The target is an EFTu-like domain-containing protein, named for its resemblance to a translation elongation factor, and the chain shown may be just one domain of it. The site is a patch of strands with aromatic and aliphatic side chains, bordered by mostly polar loops.

Target sequence: MEEVSPAEEGKLIGKVTHYFSNIGVAVIELSDTLKVGDTIRIVGGETDFNQVVESMEVEHQKVKEAKSGDSVGLKVSQKVRDGYKAYKL

Starting binder, a nanobody (VHH): EVQLVESGGGLVKPGGSLRLSCAASGFTIEDYAMAWFRQAPGKEREFVSAIHDDDYIEYARSVKGRFTISRDNAKNSLYLQMNSLRAEDTAVYYCAAKGGFLMSLRPEDIDYWGQGTLVTVSS

Computed backbone of the complex, before any changes:
Amino acid sequence: MEEVSPAEEGKLIGKVTHYFSNIGVAVIELSDTLKVGDTIRIVGGETDFNQVVESMEVEHQKVKEAKSGDSVGLKVSQKVRDGYKAYKL
Amino acid sequence: EVQLVESGGGLVKPGGSLRLSCAASGFTIEDYAMAWFRQAPGKEREFVSAIHDDDYIEYARSVKGRFTISRDNAKNSLYLQMNSLRAEDTAVYYCAAKGGFLMSLRPEDIDYWGQGTLVTVSS
Repeated sequence: MEEVSPAEEGKLIGKVTHYFSNIGVAVIELSDTLKVGDTIRIVGGETDFNQVVESMEVEHQKVKEAKSGDSVGLKVSQKVRDGYKAYKL
Repeated sequence: EVQLVESGGGLVKPGGSLRLSCAASGFTIEDYAMAWFRQAPGKEREFVSAIHDDDYIEYARSVKGRFTISRDNAKNSLYLQMNSLRAEDTAVYYCAAKGGFLMSLRPEDIDYWGQGTLVTVSS
């Protein structure tokens, strides 16, 4: 398998504040800029995965870019919980 | 037949307060994401606040800290307490409901809309 140690690469860009389990959508409160096309890493508990941001919404409108202070909704490939951290790679 | 009926709009001075109500019939609001939207003249309808069927509450950044959404499941009613009102809060306010497992509360995906109630904030 791939290297298992946490990469130190990536900048903290936010934290998970809610997860809609019925639709697999995480709400992430941003502390830095995020754009469609970026790769993010979500880490918390035993969860650690990467994914590309293919779409995201702020206040229920699709956006291509979101900034510090925005809460974004985006679909995630794994279950997440409040307090998990998001990094931009 | 599904209906959403808003009330409580009116004219208020800056800094004032209003409480909007939305009485729902034909469905159980507890099972839906319930939301408030508003539309100012010449602008697109915009999200204000929602309370989801899992009790998660969200606010637009422009109203957070001033507005409070709530619902009373026994009365099948949704409320919006609006405090510290500003001129830019002037708009028609709409009650909205979204059921099912769709991803967002975009206006084009809303299942039911109320008729709207006008809020005017003016000196």

The target's strands contribute T17, H18, F20, V25, V27, G69, D70 and G73 to the site, and its loops add N22, I23, E57, E59, H60, K62 and S68. Numbering runs sequentially along each chain and follows no antibody scheme. All structures and shifts in binding here come from computation, not experiment.

## Mutant 1: position 52

What does H52→L do in the binder's CDR2, where the histidine rests against target F20? The mutant is inferior to the starting design by the score and is dropped. It has no reliable pose, but a branched leucine may fit against F20 less well than a flat ring.

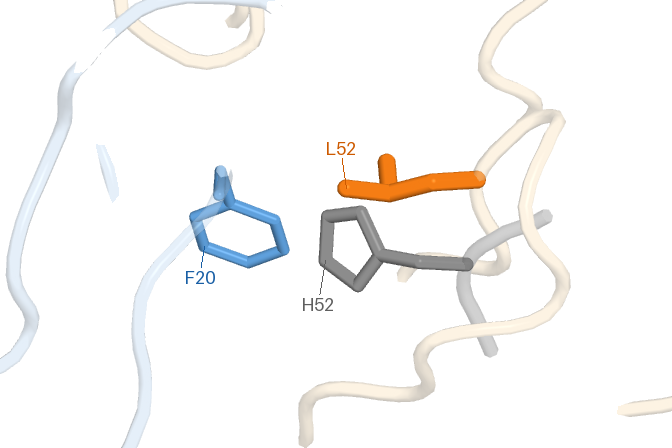
H52→L beside target F20, with the old side chain gray, the new one orange and target residues blue. Each close-up shows one of several predicted models, with close polar atoms joined by dashes; the discussion ignores those that don't recur across predictions.

## Mutant 2: positions 56 and 103

Binder Y56 lies against target H18, F20 and V27, while M103 in CDR3 touches target I23 and V25. What follows from Y56→A with M103→T? The modelled interaction gets weaker, so the starting design stays. No dependable pose emerges. Both side chains shrink, probably leaving nonpolar surface uncovered, though their effects cannot be separated.

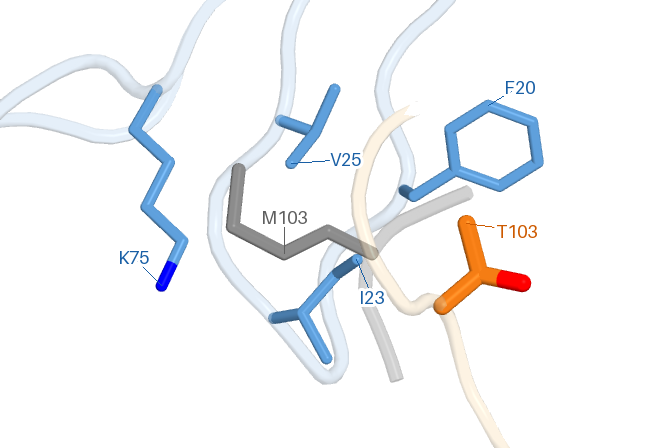
M103→T with target F20, I23, V25 and K75.

## Mutant 3: positions 101 and 103

In CDR3, F101 touches target N22, and M103 touches target I23 and V25. How do F101→N and M103→F fare? The pair is superior by the score and becomes the running best. Binder N101 meets target I23, while F103 reaches target F20, V25, E57, H60 and G73. A broad ring filling the space between strands and loop is a plausible cause, although neither change is tested alone.

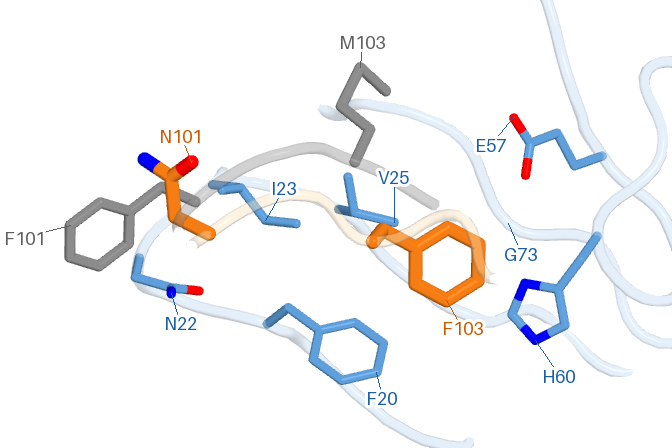
M103→F and F101→N among target F20, N22, I23, V25, E57, H60 and G73.

## Mutant 4: positions 56 and 101

What if Y56→F alters the binder ring over target H18, F20 and V27, while N101→D alters the amide next to target I23? The score is about level, and neither change is kept. Binder F56 retains the same partners, suggesting that the hydroxyl matters little. Binder D101 only grazes target N22 and I23.

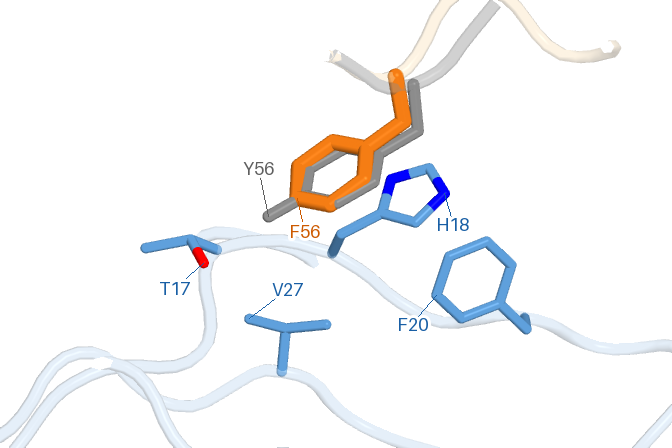
Y56→F with target T17, H18, F20 and V27.

## Mutant 5: position 101

How does N101→L affect the CDR3 position that touches target I23? The modelled interaction is essentially unchanged, and N101 stays. The leucine merely brushes target N22 and I23, so its nonpolar surface probably finds little to bury against.

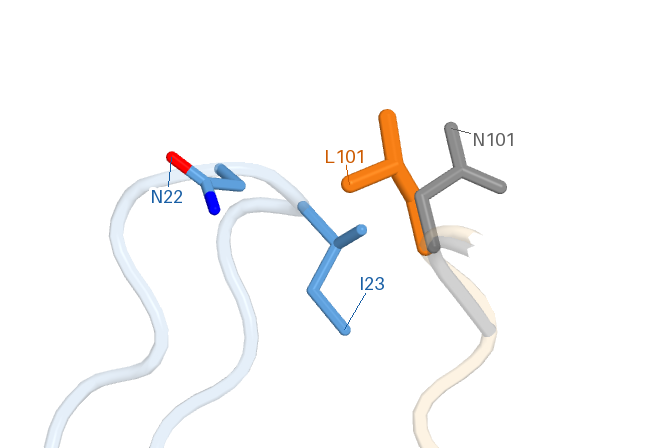
N101→L near target N22 and I23.

## Mutant 6: positions 54 and 58

In CDR2, D54 hydrogen-bonds to target H18 and touches target F20, while E58 lies against target H60 and hydrogen-bonds to it. What comes of D54→H with E58→L? The modelled interaction gets far weaker, and the mutant is discarded. Its placement is uncertain. Removing both carboxylates likely deprives the target histidines of partners, and a leucine side chain cannot hydrogen-bond at all.

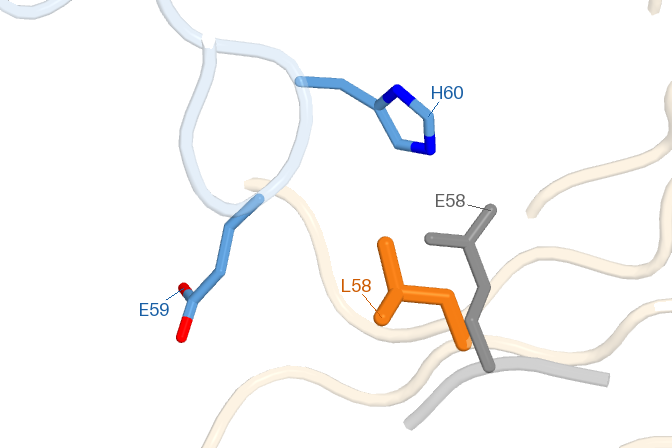
E58→L beside target E59 and H60.

## Mutant 7: positions 102 and 106

In CDR3, L102 skims target I23, and R106 forms a salt bridge with target E57 close to the like-charged target K62. What do L102→Y and R106→S do? The score hardly moves, so the running best stands. Binder Y102 still skims target I23, and S106 just reaches target H60. Relief from charge repulsion may offset the lost salt bridge.

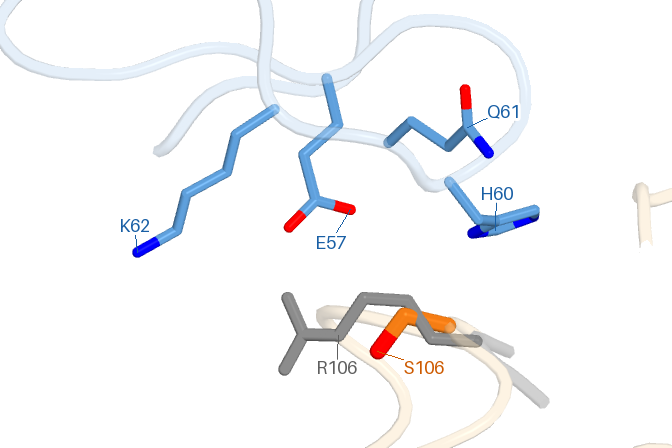
R106→S with target E57, H60, Q61 and K62.

## Mutant 8: position 102

What happens with L102→T, where the binder's leucine makes only glancing contact with target I23? The modelled interaction gets stronger, and T102 is carried forward. Its own contact remains marginal, but binder A60 now meets target E59, and binder N101 meets target N22. The effect may be indirect, with the small, beta-branched threonine adjusting how CDR3 sits.

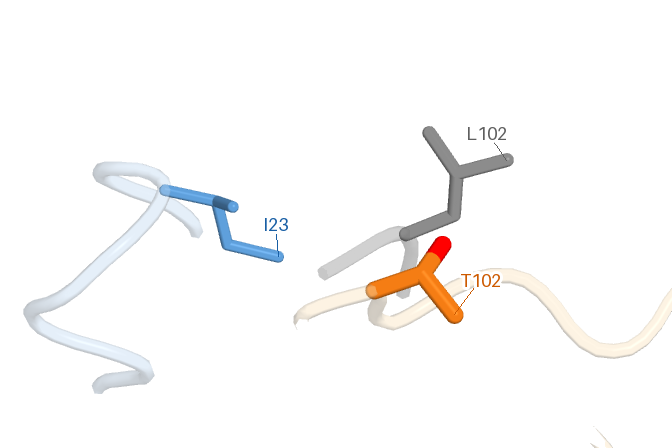
L102→T near target I23.

## Mutant 9: positions 52 and 53

Binder H52 rests on target F20, and its CDR2 neighbour D53 has no lasting target contact. How does H52→Y with D53→P turn out? It is far inferior by the score, and neither change is kept. No trustworthy pose is found. Proline restricts the backbone and could distort CDR2, but this pair alone cannot show which change is responsible.

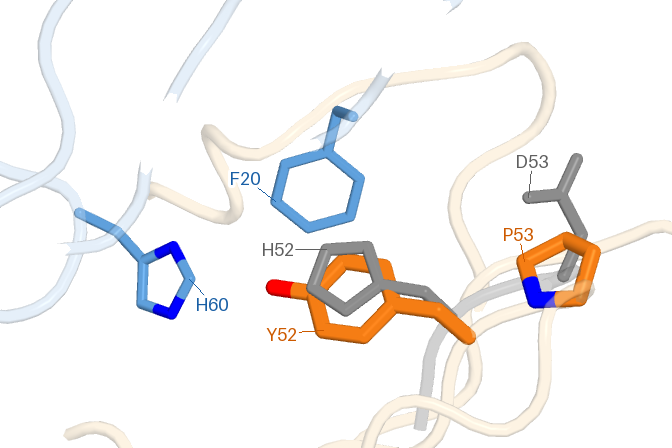
H52→Y and D53→P with target F20 and H60.

## Mutant 10: positions 52, 98 and 109

What if H52→Y, at the same contact with target F20, comes with K98→R and D109→L, at CDR3 positions lacking steady target contact? The modelled interaction gets far stronger, and all three changes enter the running best. Binder Y52 stays against target F20 and adds a hydrogen bond to target H60, while R98 and L109 still have no steady partner. Binder N101 gains a hydrogen bond to target N22, binder R106 settles against target E57 and K62, and binder A60 leaves target E59.

Tyrosine plausibly helps by linking an aromatic and a polar partner, though the other changes may contribute by shaping CDR3. Since tyrosine fits here, proline is the likelier cause of the previous loss.

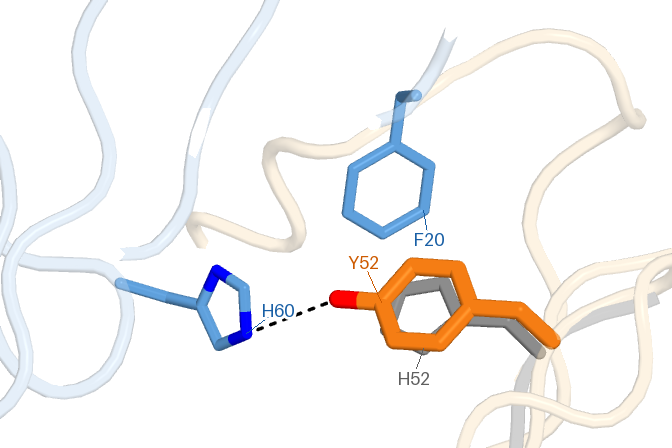
H52→Y with target F20 and H60.

## Mutant 11: positions 102, 103 and 104

Binder T102 grazes target F20 and I23, F103 contacts target F20, V25, E57, H60 and G73, and S104 hydrogen-bonds to target E57. What is the effect of T102→V, F103→I and S104→N? By the score the mutant is far inferior, and it is set aside. Its contacts cannot be assigned reliably. Isoleucine may fail to fill the ring's space, and asparagine may not reproduce serine's bonding geometry.

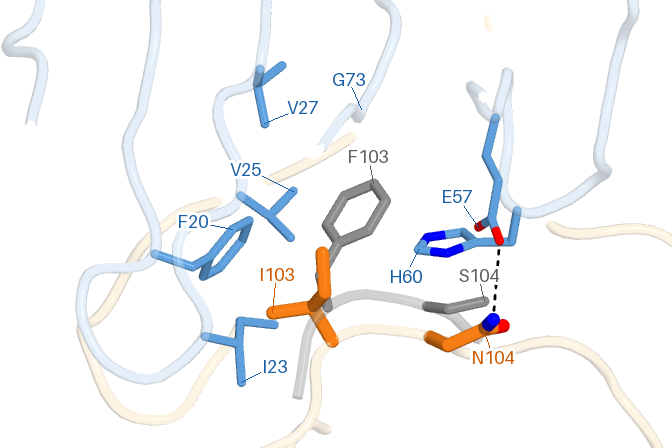
F103→I and S104→N among target residues including F20, V25, E57 and H60.

## Mutant 12: positions 103 and 106

Binder F103 spans the patch from target F20 and V25 to H60, while R106 pairs with target E57 and touches target K62. Where do F103→M and R106→D lead? The modelled interaction gets much weaker, and the running best stays.

Binder M103 touches target F20, V25 and H60, with a backbone hydrogen bond to the last, but misses target E57 and G73. Binder D106 scarcely reaches target H60, and the hydrogen bonds from binder N101 and S104 disappear. Reduced packing and a negative charge near target E57 could each contribute.

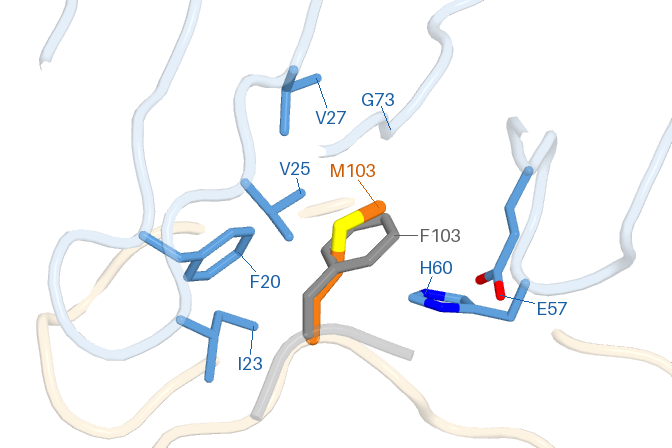
F103→M with target residues including F20, V25, E57, H60 and G73.

## Mutant 13: positions 54 and 56

How does CDR2 respond to D54→G and Y56→P, given that D54 hydrogen-bonds to target H18 and Y56 covers target H18, F20 and V27? The result is far inferior by the score and is not kept. Binder G54 has no steady contact, and P56 touches only target H18. The lost bond and ring coverage probably explain this, perhaps along with an altered backbone.

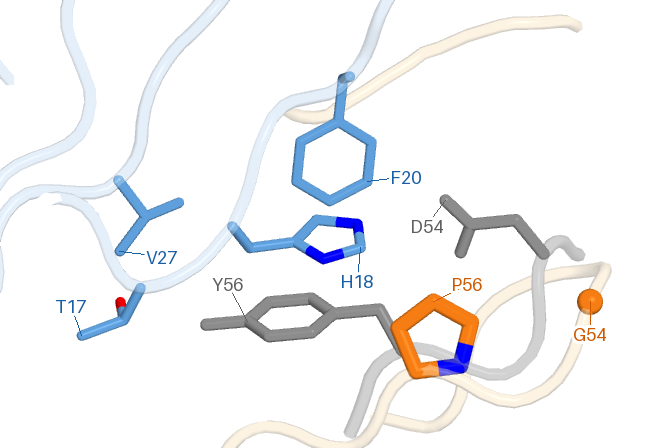
Y56→P and D54→G with target T17, H18, F20 and V27.

## Mutant 14: positions 58 and 105

Binder E58 and L105 both press against target H60 and hydrogen-bond to it, L105 through its backbone. What do E58→D and L105→D bring? They make the modelled interaction far weaker and are dropped. The pose is unresolved. Aspartate may be too short at 58, and at 105 it puts a charge where a nonpolar side chain flanked the histidine.

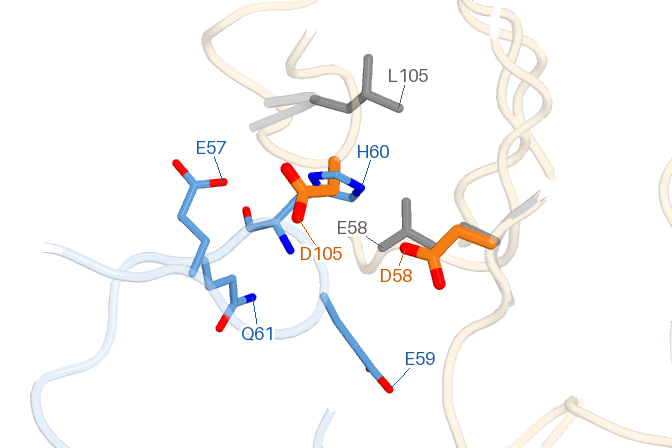
L105→D and E58→D, overlaid on the earlier design's pose, with target E57, E59, H60 and Q61.

## Mutant 15: positions 56, 103 and 104

Binder Y56 and F103 cover target F20 and the nearby valines, and S104 bonds to target E57. What results from Y56→Q, F103→N and S104→N? This combination is far inferior by the score, leaving the running best in place. It cannot be positioned with confidence, but polar amides are probably poor substitutes for rings over such a hydrophobic patch.

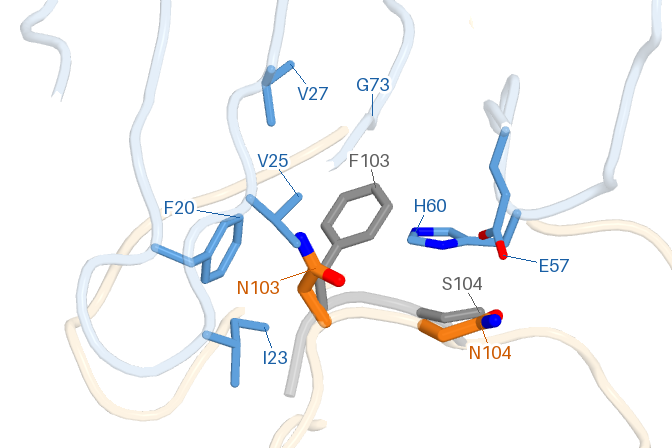
F103→N and S104→N, laid onto the earlier design's pose, near target F20, V25, E57 and H60.

## Mutant 16: positions 52, 56 and 104

Binder Y52 links target F20 and H60, Y56 covers target H18, F20 and V27, and S104 bonds to target E57. How about Y52→N, Y56→R and S104→I? The modelled interaction gets much weaker, so none is retained. There is no dependable pose to inspect. Losing both CDR2 rings and the serine hydroxyl likely removes packing and hydrogen bonds together.

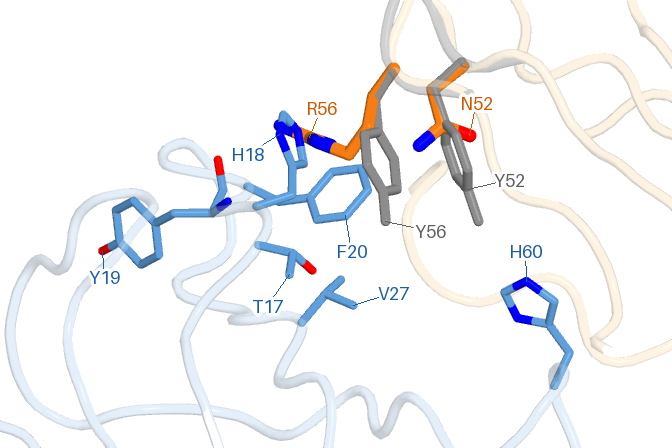
Y56→R and Y52→N, placed on the earlier design's pose, near target H18, F20, V27 and H60.

## Mutant 17: position 103

What does F103→M do alone, replacing the binder ring that contacts target F20, V25, E57, H60 and G73? It proves far inferior by the score, and F103 stays. Methionine keeps only target F20 and V25, and the pose shifts, suggesting that a flexible chain cannot brace the interface as the ring does. The large loss in mutant 12 therefore need not come from R106→D.

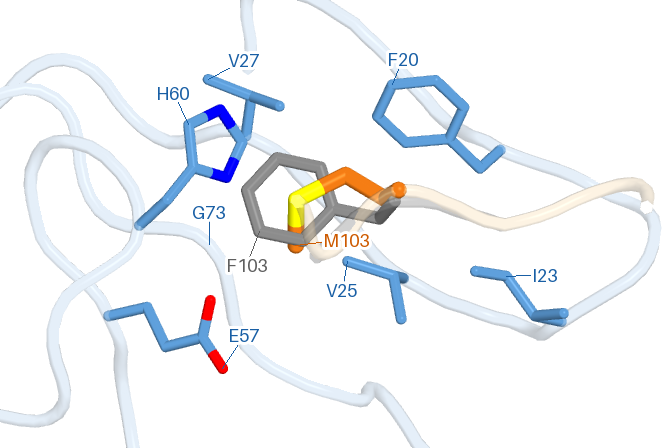
F103→M amid target F20, I23, V25, V27, E57, H60 and G73.

## Mutant 18: position 103

How does F103→Q fare in that same space between target F20, V25 and H60? The modelled interaction gets far weaker, and the change is rejected. No reliable pose is obtained. Glutamine is flexible like methionine and also polar, which probably suits this largely nonpolar spot poorly.

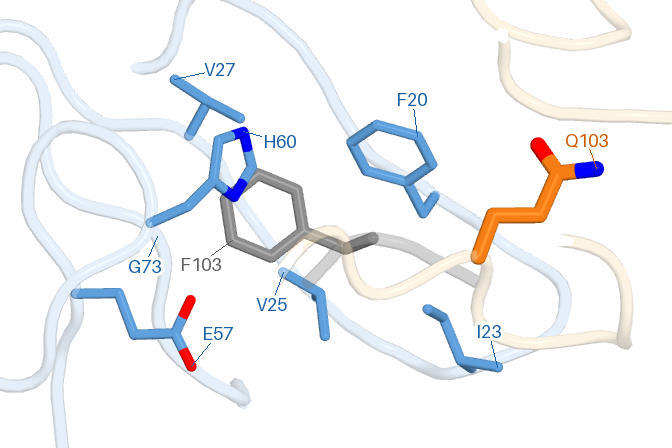
F103→Q, overlaid on the earlier design's pose, near target F20, V25, E57, H60 and G73.

## The overall best and what the target favors

Mutant 10 is the best design, far superior to the start by the score and with a confidently predicted interface. It carries H52→Y, K98→R, F101→N, L102→T, M103→F and D109→L.

Its sequence: EVQLVESGGGLVKPGGSLRLSCAASGFTIEDYAMAWFRQAPGKEREFVSAIYDDDYIEYARSVKGRFTISRDNAKNSLYLQMNSLRAEDTAVYYCAARGGNTFSLRPELIDYWGQGTLVTVSS

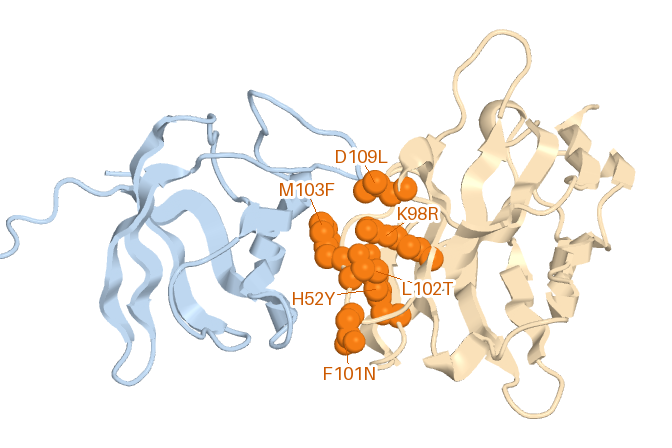
The whole final complex, with the target pale blue, the binder pale orange and side chains that differ from the start as orange spheres.

The predictions favor aromatic binder residues gathered around target F20. Phenylalanine at 103 has the clearest support, from single changes. Position 56 appears to need a ring, either tyrosine or phenylalanine, and tyrosine at 52 also offers a hydrogen bond to target H60.

Around this core, the favored design keeps binder D54 bonded to target H18, binder E58 and L105 against target H60, and binder S104 bonded to target E57, although these are only tested in combinations. In the framework, F47 touches target E59 and H60, and R61 forms a salt bridge with target D70, but neither is varied. Binder positions 101 and 106 seem more tolerant, and threonine is preferred to leucine at 102.

The predictions argue against flexible or polar replacements at binder 103 and leucine at 52. With less certainty about individual changes, they also disfavor proline at 53 or 56, removing the CDR2 rings, and stripping away the partners of the target's histidines.